The target is a secreted protein from Mycobacterium, possibly a single domain of it.

Target sequence: MRSVRTLTTATLVAATAFGGLGAAATAGATTKEEVAVNGTFRATSIGDWAQRNDQYFEEPTVVQTWTISSTCDTFQECHGTVTSDLGWTAPLYMSDGQMWKVKHEVPNWERCEDGTAFTGQQTFYFYPVNEYGGYQLGSSTFAGKDKTVGPSGACGQNQWLDIAMPLRLDKLS

Starting nanobody, numbered sequentially along the chain: QLQLVESGGGLVQAGGSMRLSCAASRNVSDQWFGWHRQAPGKQRELVAKIHEWKIRYADSVKGRFTISRDNTKNTVYLQMNSLKVEDTAVYYCAAFNKETAKTYWGQGTQVTVSS

Predicted starting complex, target first:
Amino acid sequence: MRSVRTLTTATLVAATAFGGLGAAATAGATTKEEVAVNGTFRATSIGDWAQRNDQYFEEPTVVQTWTISSTCDTFQECHGTVTSDLGWTAPLYMSDGQMWKVKHEVPNWERCEDGTAFTGQQTFYFYPVNEYGGYQLGSSTFAGKDKTVGPSGACGQNQWLDIAMPLRLDKLS
Amino acid sequence: QLQLVESGGGLVQAGGSMRLSCAASRNVSDQWFGWHRQAPGKQRELVAKIHEWKIRYADSVKGRFTISRDNTKNTVYLQMNSLKVEDTAVYYCAAFNKETAKTYWGQGTQVTVSS
Repeated sequence: MRSVRTLTTATLVAATAFGGLGAAATAGATTKEEVAVNGTFRATSIGDWAQRNDQYFEEPTVVQTWTISSTCDTFQECHGTVTSDLGWTAPLYMSDGQMWKVKHEVPNWERCEDGTAFTGQQTFYFYPVNEYGGYQLGSSTFAGKDKTVGPSGACGQNQWLDIAMPLRLDKLS
Repeated sequence: QLQLVESGGGLVQAGGSMRLSCAASRNVSDQWFGWHRQAPGKQRELVAKIHEWKIRYADSVKGRFTISRDNTKNTVYLQMNSLKVEDTAVYYCAAFNKETAKTYWGQGTQVTVSS
């Protein structure tokens, strides 16, 4: 990936606090250490704006605390691990220079009317954003999607259940 | 920063009609919008949502309330017909920026339905 660190004009006070700005920072080469995502995050799957099978349908909002550890082999290729306070751990990766993905299975994700449960395949997609929604390397805020899909044929339905929620990550530490 | 200002609330007789407006401080054609309400002692609940052409209503208001938008005026509306005393609440406009996953709320407007 060739990530261009957007030089954002900010007050010197804010730039000094985070070491990412200041007059010496220019639109230059991105280091692989700058691309890596590490730390503790509040991950919010926003149920108020959720969709089922592309139709708006409210879901409960899910808030998790994620511990993320990652390293990058190049600016375009990173891997790591997410551990959730909900008790799961899954691989984390980015291979296009921008979009991070976390995939894992959710046992007993949804239930049919007869009480039968089925597994969901959950994918979190996210990238760092500024306050306007543009890509911003080094941001403490990420936006994306939490999408979970059930198997075809669950509950006797030909179409699988697809629940998508907007995702926001806020760095805690 | 996006600001939302609700207007149009007030006192209305049961069975009457009222139209709420939500004026946005900038162009918001790319935002998802919703109306929520909060009655005393209750949690805030969905009333209606609009995103481009997709609309959803809470079951309690279907057939009585209509959400719409006028992008030339940066304004979203909630037309409320056949009002019931149970519709009494503070009504909040909400906008959602899908690019930042951030929700913006207005300060609310009181709607009181008297019998």

All structures and binding effects here are computed predictions, not laboratory measurements.

What does F33P + F96V do to the starting binder? Its F33, in CDR1, only grazes target W49, while F96, in CDR3, rests against target I46, W49 and P166.

Result: Predicted binding is reduced, and the variant cannot be placed reliably on the target. Valine may be too small for the hydrophobic patch, or proline may distort CDR1. The starting design remains the parent, the best design so far.

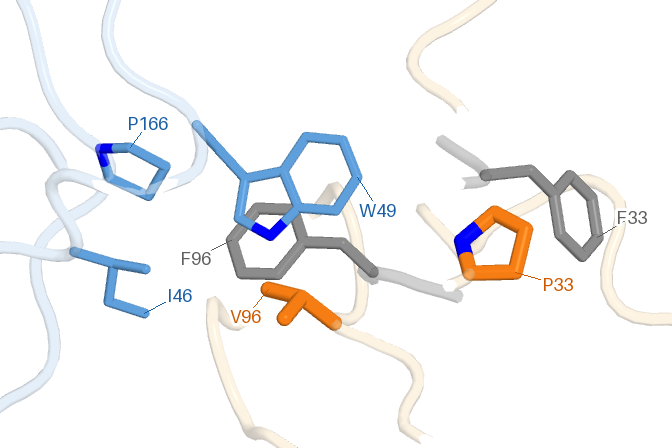
Binder replacements F96V and F33P beside target I46, W49 and P166, with old side chains gray, new ones orange and target residues blue. The close-ups each come from a single predicted structure, whose polar contacts are dashed; the text counts only contacts that most of the models share.

How does T100D fare? The binder's T100, in CDR3, forms a hydrogen bond through its backbone to target R168.

Result: The variant is inferior by the score and is set aside. An acid near an arginine might seem attractive, but no dependable pose emerges, so contacts cannot explain the loss.

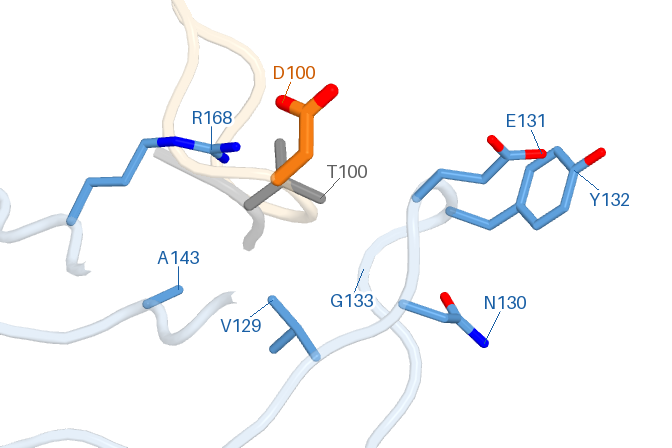
Binder replacement T100D with target V129 through G133, A143 and R168.

What happens with R56Y in CDR2? The binder's R56 lies against target Y56 and F57 and forms a salt bridge with target E58.

Result: Predicted binding is improved, and this variant becomes the parent. The new tyrosine keeps only the contact with target Y56. Pairing two aromatic rings may suit these particular surroundings, though the contacts alone do not explain the gain.

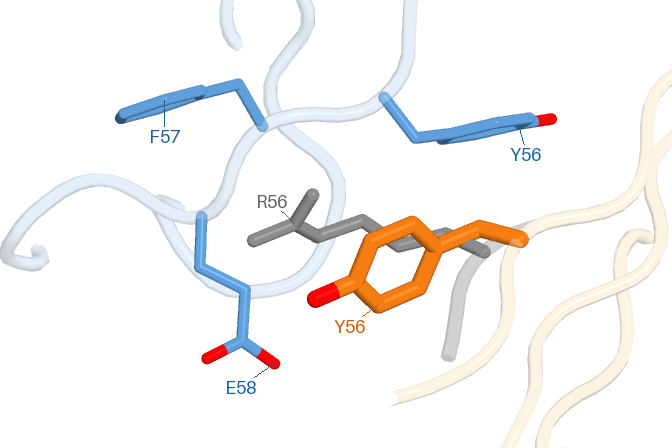
Binder replacement R56Y with target Y56, F57 and E58.

What if H51G removes a side chain from CDR2? In this parent, H51 makes only light contact with target Y56.

Result: The predicted effect is strongly positive, and H51G is carried forward. Glycine itself hardly meets target Y56, but binder W32 now packs on that ring, and target E58 gains a hydrogen bond from binder H36 and a salt bridge from binder K49. Removing bulk probably lets the neighbors settle closer.

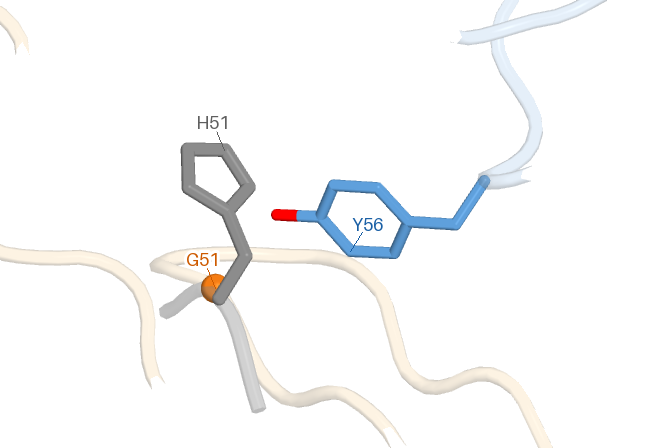
Binder replacement H51G with target Y56.

How does F33I + K102E compare with the parent? Binder F33 brushes target W49, and binder K102, in CDR3, lies against target R168, placing two positive charges together.

Result: It is far inferior by the score, so the parent stays. E102 does form a salt bridge with target R168, but I33 has no lasting contact, and binder H36, L46 and K49 all lose interactions with target E58. Those losses plausibly outweigh the new charge pair.

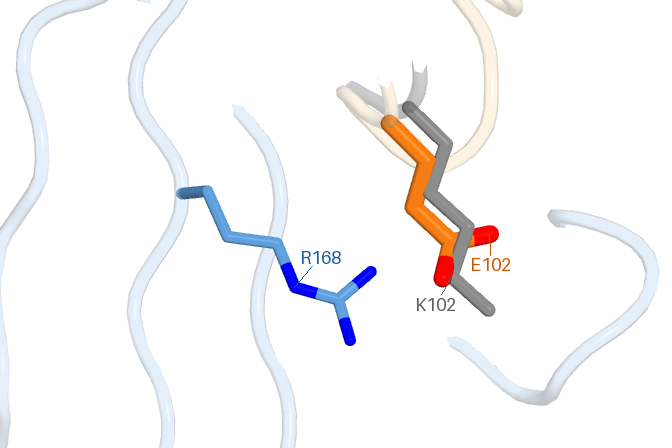
Binder replacement K102E with target R168.

What follows from W32I + Y56R, which returns arginine to binder position 56? The binder's W32, in CDR1, contacts target W49 and Y56, and its own Y56 also leans on target Y56.

Result: Predicted binding is improved, and both replacements enter the parent. I32 reaches the same two rings, while R56 packs on target Y56 and adds a hydrogen bond to its backbone. Binder L46 loses contact with target E58. The compact hydrophobe or the added bond could be responsible, but this variant cannot separate them.

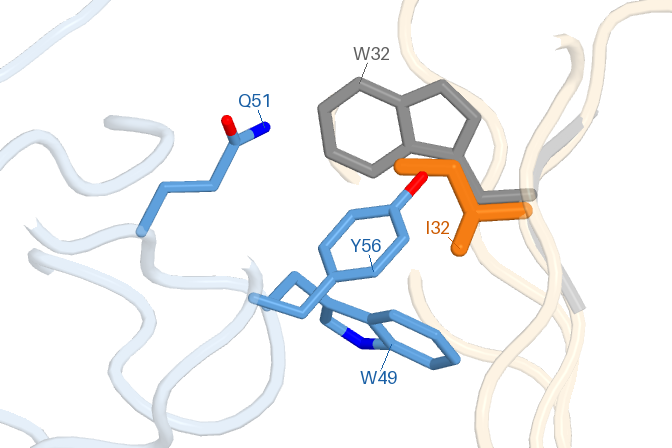
Binder replacement W32I with target W49, Q51 and Y56.

What does G34L bring to CDR1? The binder's G34 sits just within reach of target W49.

Result: The predicted effect is strongly negative, and glycine stays. Leucine does pack on target W49, but binder K49 loses its packing on target W49 and E58, and binder F96 parts from target I46. The added bulk seems to make its contact by displacing others.

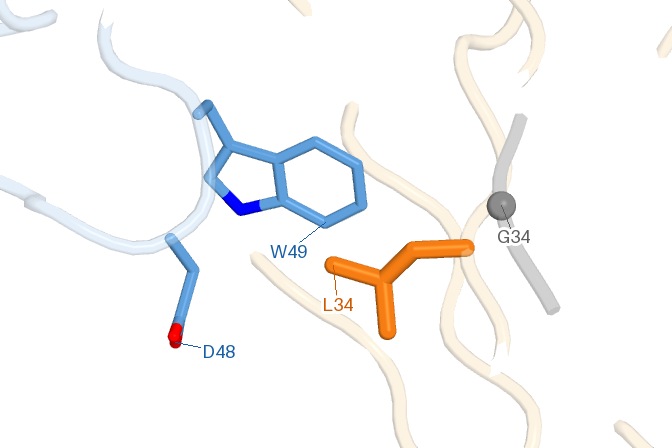
Binder replacement G34L with target D48 and W49.

How does the binder respond to R56M + T103I? Its R56 packs on target Y56 and bonds to that residue's backbone, while T103, in CDR3, both touches and hydrogen-bonds to target W49.

Result: Predicted binding is greatly reduced, with no trustworthy pose, and neither replacement is kept. The nonpolar side chains cannot reproduce the old side-chain hydrogen bonds, a likely cause, although the share of each is unknown.

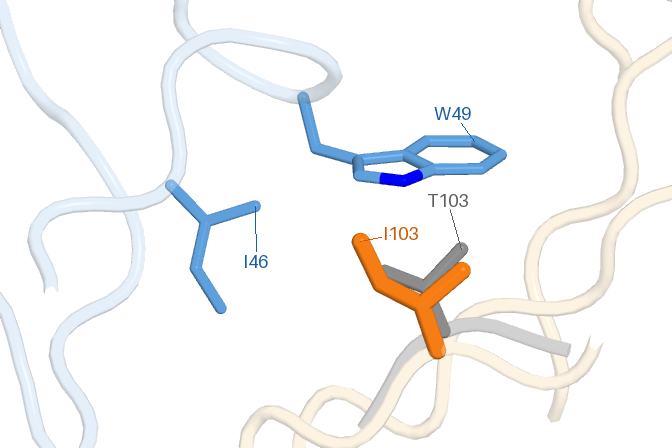
Binder replacement T103I with target I46 and W49.

What about I50L + G51I? These adjacent CDR2 residues of the binder each make marginal contact with target Y56.

Result: The parent is far superior by the score and is retained. L50 makes no regular contact. I51 packs on target Y56, but binder I32 loses that ring. At target E58, the binder's H36 hydrogen bond and K49 packing disappear, though its L46 contact returns. Together with H51G, this suggests that bulk at position 51 crowds the interface, although I50L may contribute.

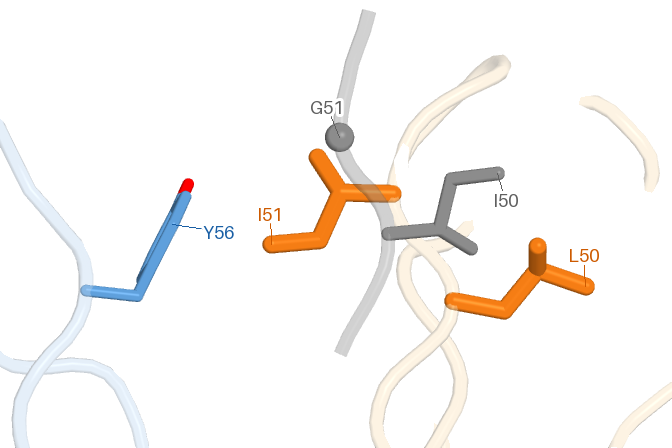
Binder replacements G51I and I50L with target Y56.

What does F33I do on its own? The binder's phenylalanine only skims target W49.

Result: Predicted binding is reduced, so F33 stays. Isoleucine skims the same residue, but other contacts shift. Binder L46 and R56 gain packing on target E58, and R56 also on target F57, while binder H36 loses its bond to E58 and binder K49 its packing on target W49 and E58. F33 may therefore help position the binding surface.

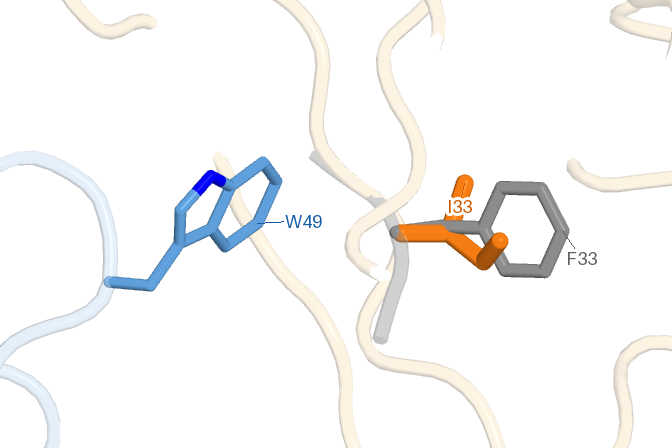
Binder replacement F33I with target W49.

How does E52G + R56Y fare? Binder E52, in CDR2, has no persistent contact with the target, and binder R56 holds target Y56 by packing and a bond to its backbone.

Result: The predicted effect is negative, and the pair is dropped. G52 makes no steady contact either. The new tyrosine packs on target Y56 without the hydrogen bond, and binder L46 replaces binder K49 in packing on target E58. Tyrosine's earlier benefit may have depended on the residues then at binder positions 32 and 51, or glycine may loosen the loop.

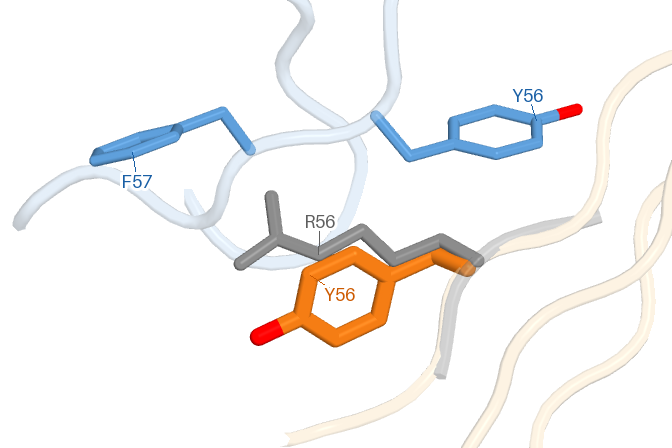
Binder replacement R56Y with target Y56 and F57.

What happens with F33V? Again the binder residue being replaced has only a glancing contact with target W49.

Result: This variant is inferior by the score and is not kept. Valine has no stable contact. Binder R56 gains packing on target F57 and a salt bridge with target E58, which binder L46 also reaches, but E58 loses the binder's H36 bond and K49 packing. The resemblance to F33I supports a structural role for the aromatic ring.

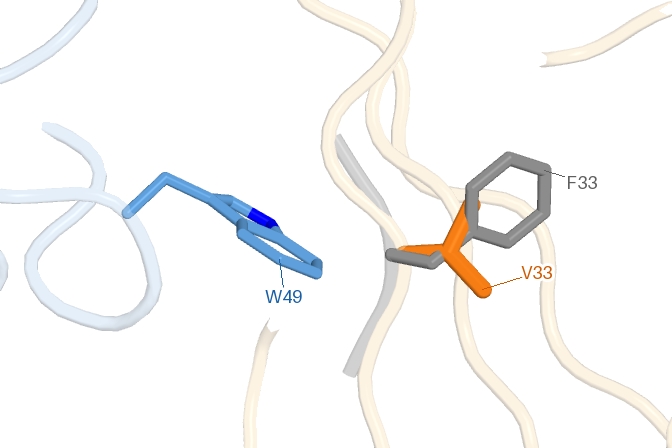
Binder replacement F33V with target W49.

And what of the combination F33V + R56Y? In the parent, F33 lightly meets target W49, and R56 packs on target Y56 and bonds to its backbone.

Result: Predicted binding is sharply reduced, and the parent stands. V33 has no regular contact, the tyrosine only packs on target Y56, and target E58 loses the binder's H36 bond along with both the packing and the salt bridge of K49. Since the drop exceeds that of F33V alone, arginine appears to suit position 56 better in this setting.

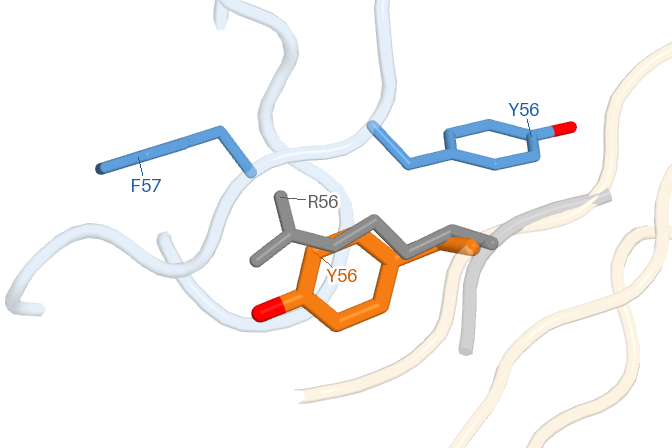
Binder replacement R56Y beside target Y56 and F57.

What is the effect of G34R + A101V? Binder G34 borders target W49, and binder A101, in CDR3, nestles against target A143 and R168.

Result: The predicted effect is strongly negative, the pose is uncertain, and both replacements are discarded. Arginine may crowd position 34 as leucine seemed to, and the branched valine may not fit where alanine does.

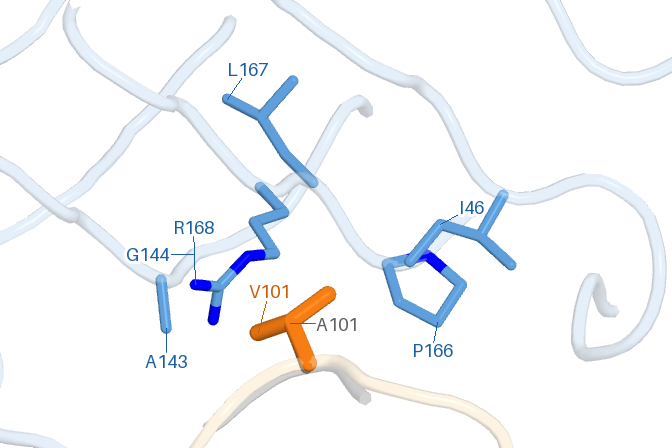
Binder replacement A101V, laid onto the parent's pose, with target I46, A143, G144, P166, L167 and R168.

How does W53K + K102E compare? Binder W53, in CDR2, makes no consistent contact with the target, while binder K102 rests on target R168.

Result: The variant is superior by the score and becomes the parent. K53 likewise has no steady contact, E102 only brushes target R168, and binder R56 gains packing on target F57. Removing a positive charge near R168 may help, but no salt bridge appears, and neither replacement is tested alone.

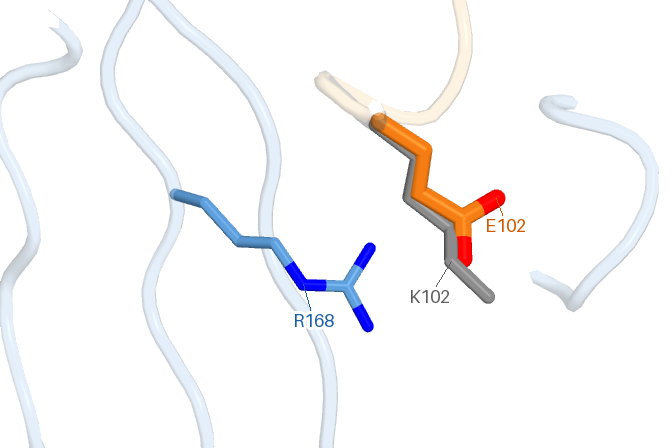
Binder replacement K102E beside target R168.

What does A101Y + T103F do in CDR3? Binder A101 contacts target R168, and binder T103 packs on target W49 and hydrogen-bonds to it.

Result: Predicted binding is greatly reduced, and the parent is kept. No reliable pose is found. The rings may be too large for these sites, and phenylalanine lacks threonine's hydrogen-bonding hydroxyl.

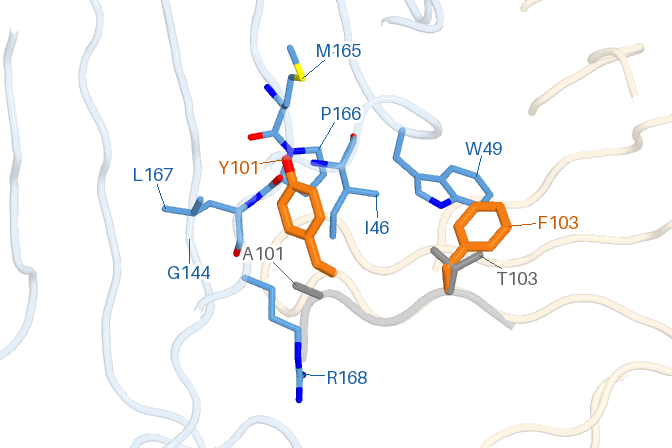
Binder replacements A101Y and T103F, laid onto the parent's pose, with target I46, W49, G144 and M165 through R168.

The best design overall carries W32I + H51G + W53K + K102E, with arginine at position 56 as at the start. It is far superior to the starting design by the score, and its interface is predicted with confidence.

Final sequence: QLQLVESGGGLVQAGGSMRLSCAASRNVSDQIFGWHRQAPGKQRELVAKIGEKKIRYADSVKGRFTISRDNTKNTVYLQMNSLKVEDTAVYYCAAFNKETAETYWGQGTQVTVSS

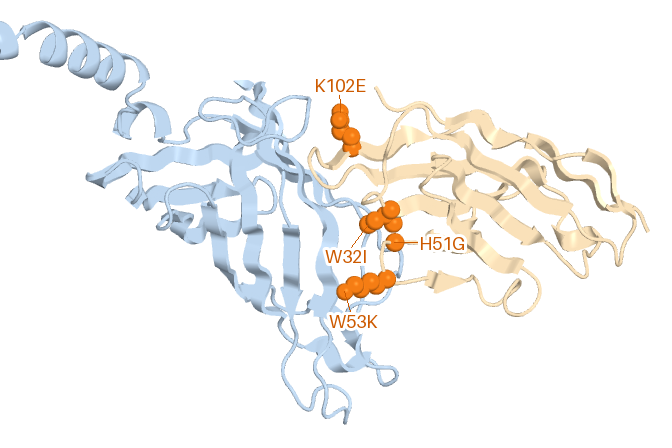
The whole final complex, with the target pale blue, the binder pale orange and the side chains that differ from the start as orange spheres.

The predictions favor a binder that surrounds two aromatic loop residues of the target, W49 and Y56. Hydrophobic binder I32 touches both. Around target W49, the binder offers a small A94, a hydrogen-bonding T103 and an aromatic F96 that also covers target I46 and P166. At target Y56, binder G51 leaves room and bonds through its backbone, while the long, polar side chains of binder K54 and R56 pack on that residue and supply hydrogen bonds, K54 to target Q51 and D54, and R56 to the backbone of target Y56. Tyrosine at binder position 56 helps only in the starting context.

The acidic target E58 is served by a hydrogen bond from binder H36, packing from L46 and the positive charge of K49, which also bonds to the backbone of target D48. Near target R168, the predictions favor binder T100 and a small A101, and tentatively an acid at 102, which helps when paired with W53K.

They disfavor bulk at binder positions 34 and 51, smaller residues in place of F33, and aspartate at 100. Paired replacements also caution against shrinking F96, enlarging A101 or removing the hydroxyl of T103. A new local contact is generally not favored when it disturbs the binder's H36 and K49 network around target E58.